# Fitting a Helical Minibinder to PAP11

A tryptophan in a loop is the most distinctive residue of this site on PAP11, the probable plastid-lipid-associated protein 11 of Arabidopsis thaliana chloroplasts. The site also includes leucines on neighbouring strands and a helical stretch that mixes phenylalanines with charged residues.

The target sequence is: CSIFANPAQRAKRKLLELISEEDRGLRTQKDPKKRDEIVNAIESMTVIGRSSITTDDSLSATWRLLWTTEKEQLFIIEKAGLFGTTAGDVLQVIDVNKRILNNVITFPPDGVFFVRSDIDIASPQRVNFRFNSAVLRGKNWELPLPPFGKGWFENVYMDGEIRVAKDIRGDYLIVDRAPYNWTESFV

The 95-residue minibinder starts as: SPETYLEQAKELLREAKELARQAKEEDRAGNYYEALLKYLQAIFELFSALFELGAALEQETDPSRREQLERLIKELEDKIREYYERAYQLEEKLS

In silico complex, binder last:
Amino acid sequence: CSIFANPAQRAKRKLLELISEEDRGLRTQKDPKKRDEIVNAIESMTVIGRSSITTDDSLSATWRLLWTTEKEQLFIIEKAGLFGTTAGDVLQVIDVNKRILNNVITFPPDGVFFVRSDIDIASPQRVNFRFNSAVLRGKNWELPLPPFGKGWFENVYMDGEIRVAKDIRGDYLIVDRAPYNWTESFV
Amino acid sequence: SPETYLEQAKELLREAKELARQAKEEDRAGNYYEALLKYLQAIFELFSALFELGAALEQETDPSRREQLERLIKELEDKIREYYERAYQLEEKLS
Repeated sequence: CSIFANPAQRAKRKLLELISEEDRGLRTQKDPKKRDEIVNAIESMTVIGRSSITTDDSLSATWRLLWTTEKEQLFIIEKAGLFGTTAGDVLQVIDVNKRILNNVITFPPDGVFFVRSDIDIASPQRVNFRFNSAVLRGKNWELPLPPFGKGWFENVYMDGEIRVAKDIRGDYLIVDRAPYNWTESFV
Repeated sequence: SPETYLEQAKELLREAKELARQAKEEDRAGNYYEALLKYLQAIFELFSALFELGAALEQETDPSRREQLERLIKELEDKIREYYERAYQLEEKLS
């Protein structure tokens, strides 16, 4: 079956296999050799995705975290146990036409932490963002938090299933398209 | 630097303790929602401090200073757990 896949499909499959047991990156933090393997596989995807436009309307989606090197996200996921829960889906909700990005960490059954950002398309693969606000929400309460920060990320590869990104800090993000849409409304 | 991260963490800890003190006052006054929000804000400050200490620990090579950072990390985790328990009890009062 895999011997008939084109080189792009093989590179994608290898990447997805490499990240599948990494607990969204928590295990990778402790394994520099594994991190290097994954980064090398990401560079293969970058070559495949070179010259593609990854900032068109198809970028608008609810994206679900598969793997990342971002220390802040991983820290929050790891420490969810301090709140008596585990982190659920971790999402990027993007709407290119409305120029918004929400970064979301869910804490089932009722908890959510999310950061609202404005975005603008800087190039065929680069998105600039600026944080507007942050909110921690529970079942019957909501805590606004101070927003801060700005940066950019480049979608170095994107197809109908996954997106691979690199950001201004040299961190990586691999996401897939969730089979649902997330909204800020009470969930 | 490890020293910068440590000082930032200590400042955040001081702020969290003040918020917790204010939360206790609100609780005693019967202002349970206000108390809840202050405990949650204190927890957020401690989370930020914990992140700063993690950065300090990554850069610190001296075993004695590493042990000091690890003890402070544990103290902050204990505080987070304590304030979360208080917040949980307050949320029950509001239900």

All structures and outcomes here come from computation rather than measurement. Each round mutates the parent, meaning the best design so far, and is judged against it.

## L40S and F51Y

Is the variant carrying L40S and F51Y a poorer binder than its parent? Yes, it is predicted to be far poorer. In the parent's second helix, Leu40 rests against the target's loop tryptophan, Trp141, while Phe51 meets the target's Lys71, Glu72 and Phe75.

Serine removes hydrophobic surface, and tyrosine adds a hydroxyl that can be costly to bury. Either could be responsible, but the variant has no reliable bound structure and the mutations come together.

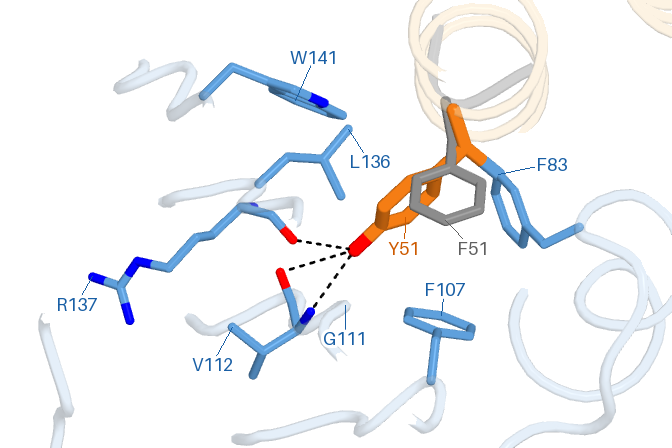
F51Y is shown with the old binder laid onto the new pose, the old side chain gray, the new one orange, and target residues including Phe83, Leu136 and Trp141 blue. Here and below, any dashes link polar atoms that lie close in one sampled model; the description keeps to bonds found in a majority of the models.

## Y33E and L37S

How do Y33E and L37S alter the interaction? The modelled interaction is diminished. On the parent's second helix, Tyr33 lies against target Trp141, and Leu37 grazes target Glu142 and Leu143. The variant cannot be placed with confidence. Losing nonpolar cover near the tryptophan is a plausible cause, though neither mutation can be singled out.

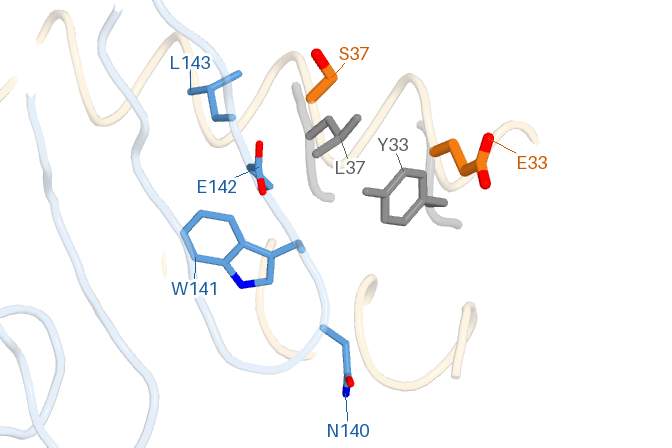
Y33E and L37S appear beside target Asn140, Trp141, Glu142 and Leu143.

## L40F and S48W

Does binding survive L40F and S48W intact? Yes, and it is predicted to improve. Binder Phe40 keeps the leucine's contact with target Trp141. Further along the second helix, Ser48 has no steady partner, whereas Trp48 reaches target Glu72 and Ile76. Binder Leu37 also settles against target Trp141.

The larger side chains probably bury more surface, although their separate contributions are unknown. Both mutations carry forward.

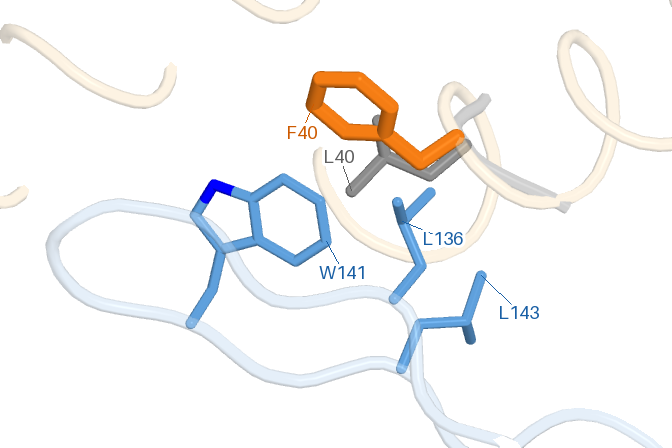
L40F is drawn with target Leu136, Trp141 and Leu143.

## F40K

Is the F40K variant predicted to be the better binder? No, it is predicted to be far worse. The parent's Phe40 leans on target Trp141, and with lysine there no dependable pose emerges. This spot likely needs a nonpolar side chain, since burying a charge costs it favorable contact with water.

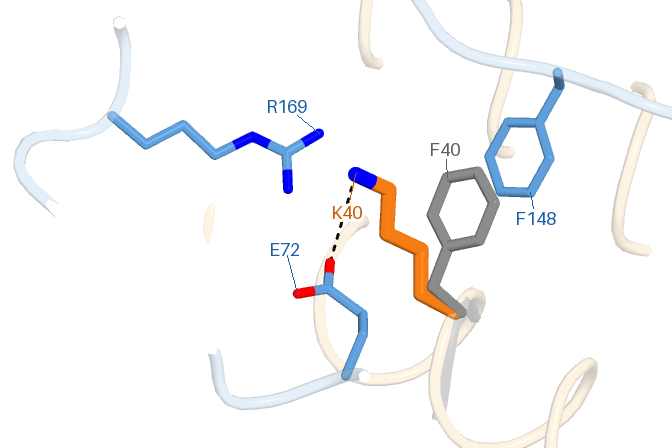
F40K is shown with the old binder laid onto the new pose, alongside target Glu72, Phe148 and Arg169.

## F47I

Does F47I make a poorer binder than the parent? Yes, a far poorer one in the prediction. Binder Phe47, on the second helix, nestles among target Phe75, Ile76, Lys79 and Phe83, while the variant's placement is uncertain. Isoleucine is also hydrophobic, so shape seems to matter: a short, branched chain probably cannot fill the space of a flat ring.

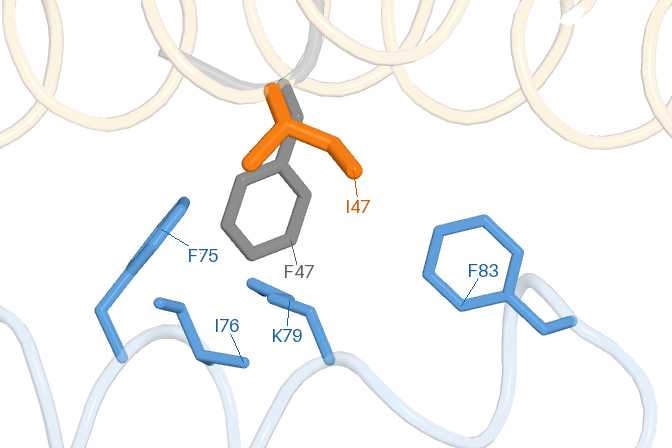
F47I appears with target Phe75, Ile76, Lys79 and Phe83.

## Q41E

What does Q41E do to the interaction? The computed interaction is greatly enhanced. Glutamine and glutamate at this second-helix position both merely brush target Leu143, so the contacts do not explain the gain. A longer-range effect of the added negative charge is possible but unproven. Glu41 joins the parent.

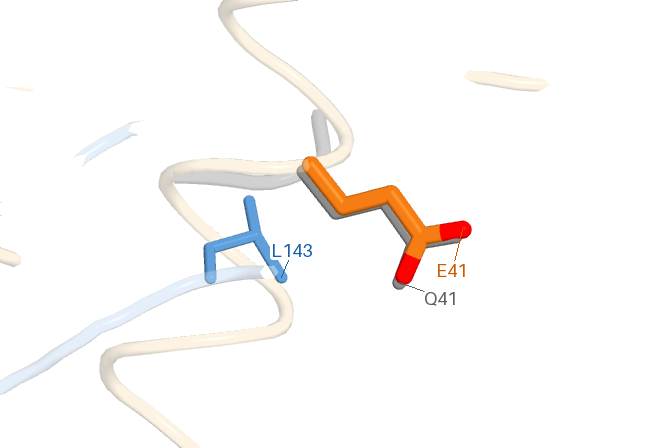
Q41E is drawn beside target Leu143.

## G54V

Does binding come through G54V intact? Yes, predicted binding is about the same. Gly54, in the binder's second helix, has no lasting target contact, while valine reaches target Phe75. Binder Phe44 also gains a contact with target Pro146.

However, binder Tyr33 loses its hydrogen bond to the backbone of target Glu142, and binder Leu37 and Trp48 part from target Trp141 and Ile76, respectively. The gains and losses may cancel, and the parent keeps glycine.

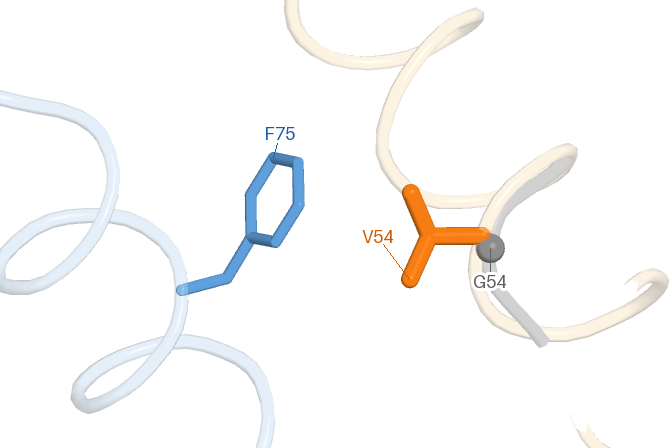
G54V is shown next to target Phe75.

## L36Y

Is L36Y expected to give the better binder? No, it is expected to give a much worse one. Leu36 is another second-helix residue pressed against target Trp141, and the tyrosine variant yields no trustworthy pose. The longer, rigid side chain and its polar tip may not fit where leucine does.

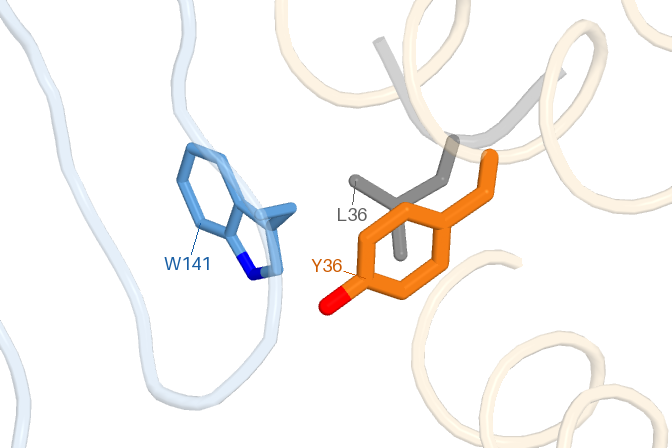
L36Y appears beside target Trp141.

## A55D

Is the A55D variant a poorer binder than the parent? Yes, it is modelled as poorer. Ala55, on the binder's second helix, has no regular partner, and aspartate adds a salt bridge to target Lys71. Binder Leu50 also picks up target Lys79.

Meanwhile, binder Phe47 loses contact with target Phe83, and binder Tyr33 and Tyr84 lose their hydrogen bonds to the backbones of target Glu142 and Phe83, respectively. These losses, perhaps aided by aspartate's poor fit in helices, seem to outweigh the bridge. Alanine stays.

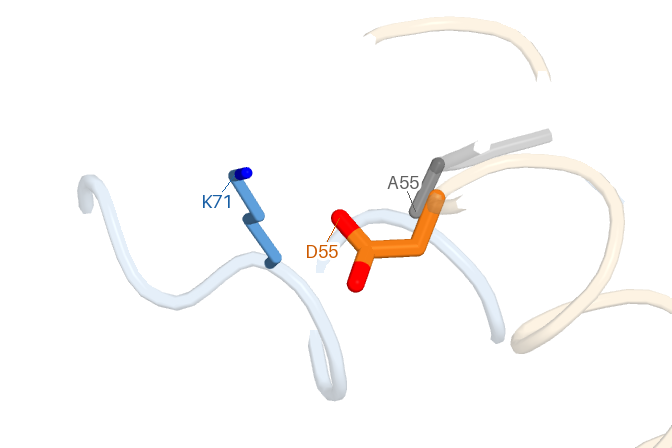
A55D is drawn with target Lys71.

## I80V

How does I80V change the interaction? The predicted interaction weakens. On the binder's third helix, valine touches target Leu82 and Phe83 just as isoleucine does, but with one carbon fewer.

Elsewhere, binder Glu41 closes on target Leu143, while binder Tyr33 loses its hydrogen bond to target Glu142 and binder Leu37 leaves target Trp141. Looser packing may let the binder shift, and the mutation is not kept.

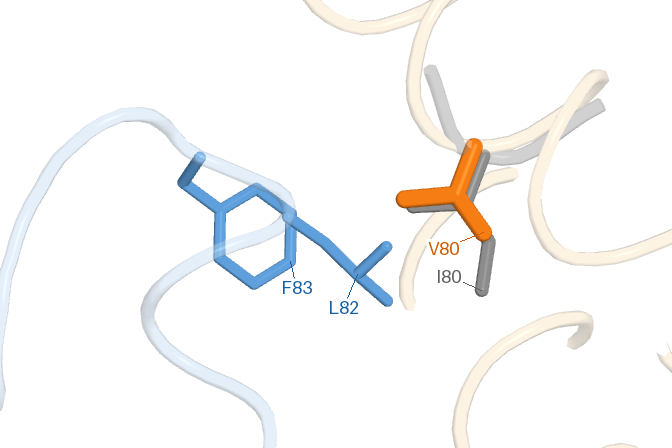
I80V is shown with target Leu82 and Phe83.

## A55E

Does binding survive A55E intact? Yes, it is computed to be essentially unchanged. Like aspartate, binder Glu55 forms a salt bridge with target Lys71 that alanine cannot, but this time the other contacts hold.

Glutamate's longer reach and greater comfort in helices may explain the difference. Neither acid improves on alanine, which suggests that the bridge itself is worth little. The parent retains Ala55.

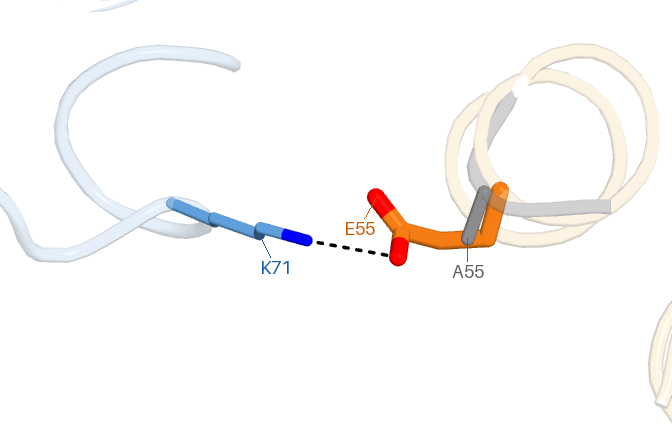
A55E appears next to target Lys71.

## F40M

Is the F40M variant predicted to be the better binder? Yes, slightly. Binder Phe40 touches target Leu136 and Trp141, and methionine keeps only the tryptophan. Near the binder's C-terminus, however, Glu91 gains packing against target Lys139 and a backbone hydrogen bond with target Asn140, while binder Ser95 gains a hydrogen bond to the same lysine.

Methionine is nonpolar, like leucine and phenylalanine, and its flexibility may let the target loop settle closer. Met40 carries forward.

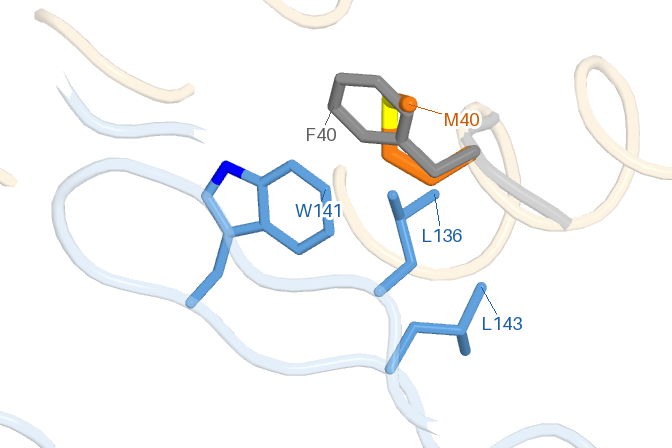
F40M is drawn with target Leu136, Trp141 and Leu143.

## F51V

Does F51V make a poorer binder than the parent? Yes, predicted binding falls sharply. Binder Phe51 spans target Lys71, Glu72 and Phe75, and no convincing bound arrangement appears with valine, which is probably too short to cover that patch. This supports a role for the ring, without settling whether F51Y contributes to the first round's loss.

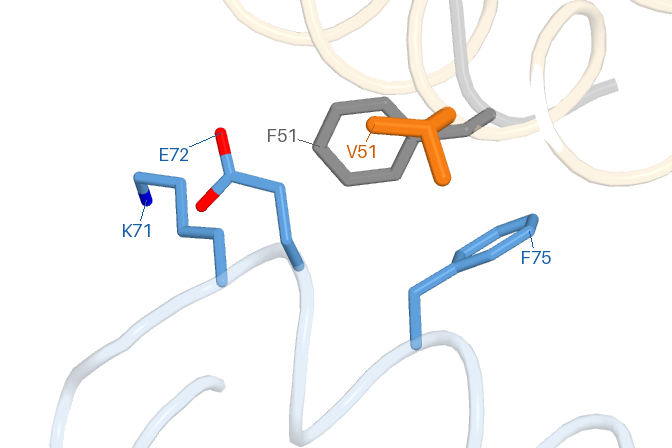
F51V appears with target Lys71, Glu72 and Phe75.

## R81L

How does R81L affect the interaction? The modelled interaction is diminished. Arg81, on the binder's third helix, lies against target Leu82, which the new leucine only skims. Binder Ile80 also loses that partner, and binder Tyr33 loses its hydrogen bond to target Glu142. Target Leu143 trades binder Leu37 for Glu41.

Arginine's long carbon stem may provide reach that leucine lacks, so the more hydrophobic residue need not pack better. Arg81 stays.

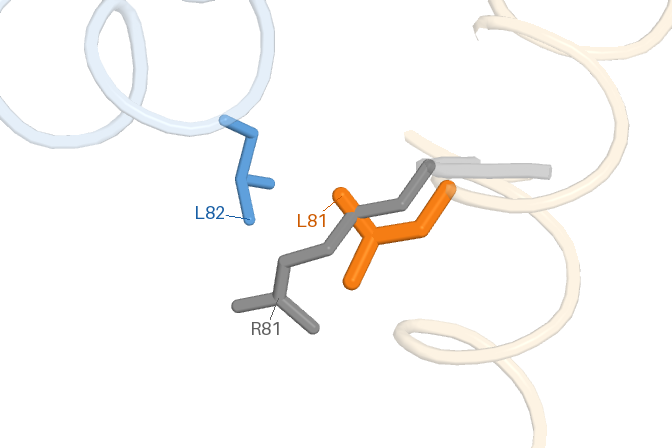
R81L is shown beside target Leu82.

## The final design and what PAP11 favors

The best design of the series carries L40M, Q41E and S48W relative to the start, and is predicted to bind far better.

Its sequence is: SPETYLEQAKELLREAKELARQAKEEDRAGNYYEALLKYMEAIFELFWALFELGAALEQETDPSRREQLERLIKELEDKIREYYERAYQLEEKLS

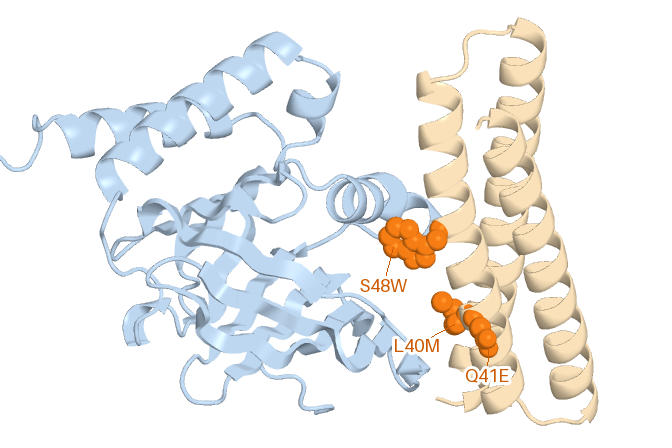
The whole final complex shows the target in pale blue and the binder in pale orange, with the changed side chains Met40, Glu41 and Trp48 as orange spheres.

The predictions favor a binder that covers two hydrophobic patches. Around target Trp141, they favor the nonpolar surfaces of binder Tyr33, Leu36, Leu37 and Met40, with phenylalanine nearly as good at position 40. Against the target's helical stretch, they favor aromatic rings at binder positions 47 and 51, isoleucine's bulk at 80 and arginine's length at 81. Binder Trp48 extends this surface, although it is never tested alone.

Polar contacts border these patches. Binder Glu77 and Glu92 pair with target Lys79 and Lys139, respectively, and binder Tyr33 and Tyr84 hydrogen-bond to the target backbone. Glutamate is strongly favored over glutamine at binder position 41, for reasons the contacts leave open.

The predictions disfavor lysine at binder position 40, tyrosine at 36, aspartate at 55, and smaller branched side chains at 47, 51, 80 or 81. They also disfavor making positions 33 and 37 smaller and more polar together. An added contact at 54 or 55 brings no predicted gain, so weigh each new contact against what happens across the rest of the interface.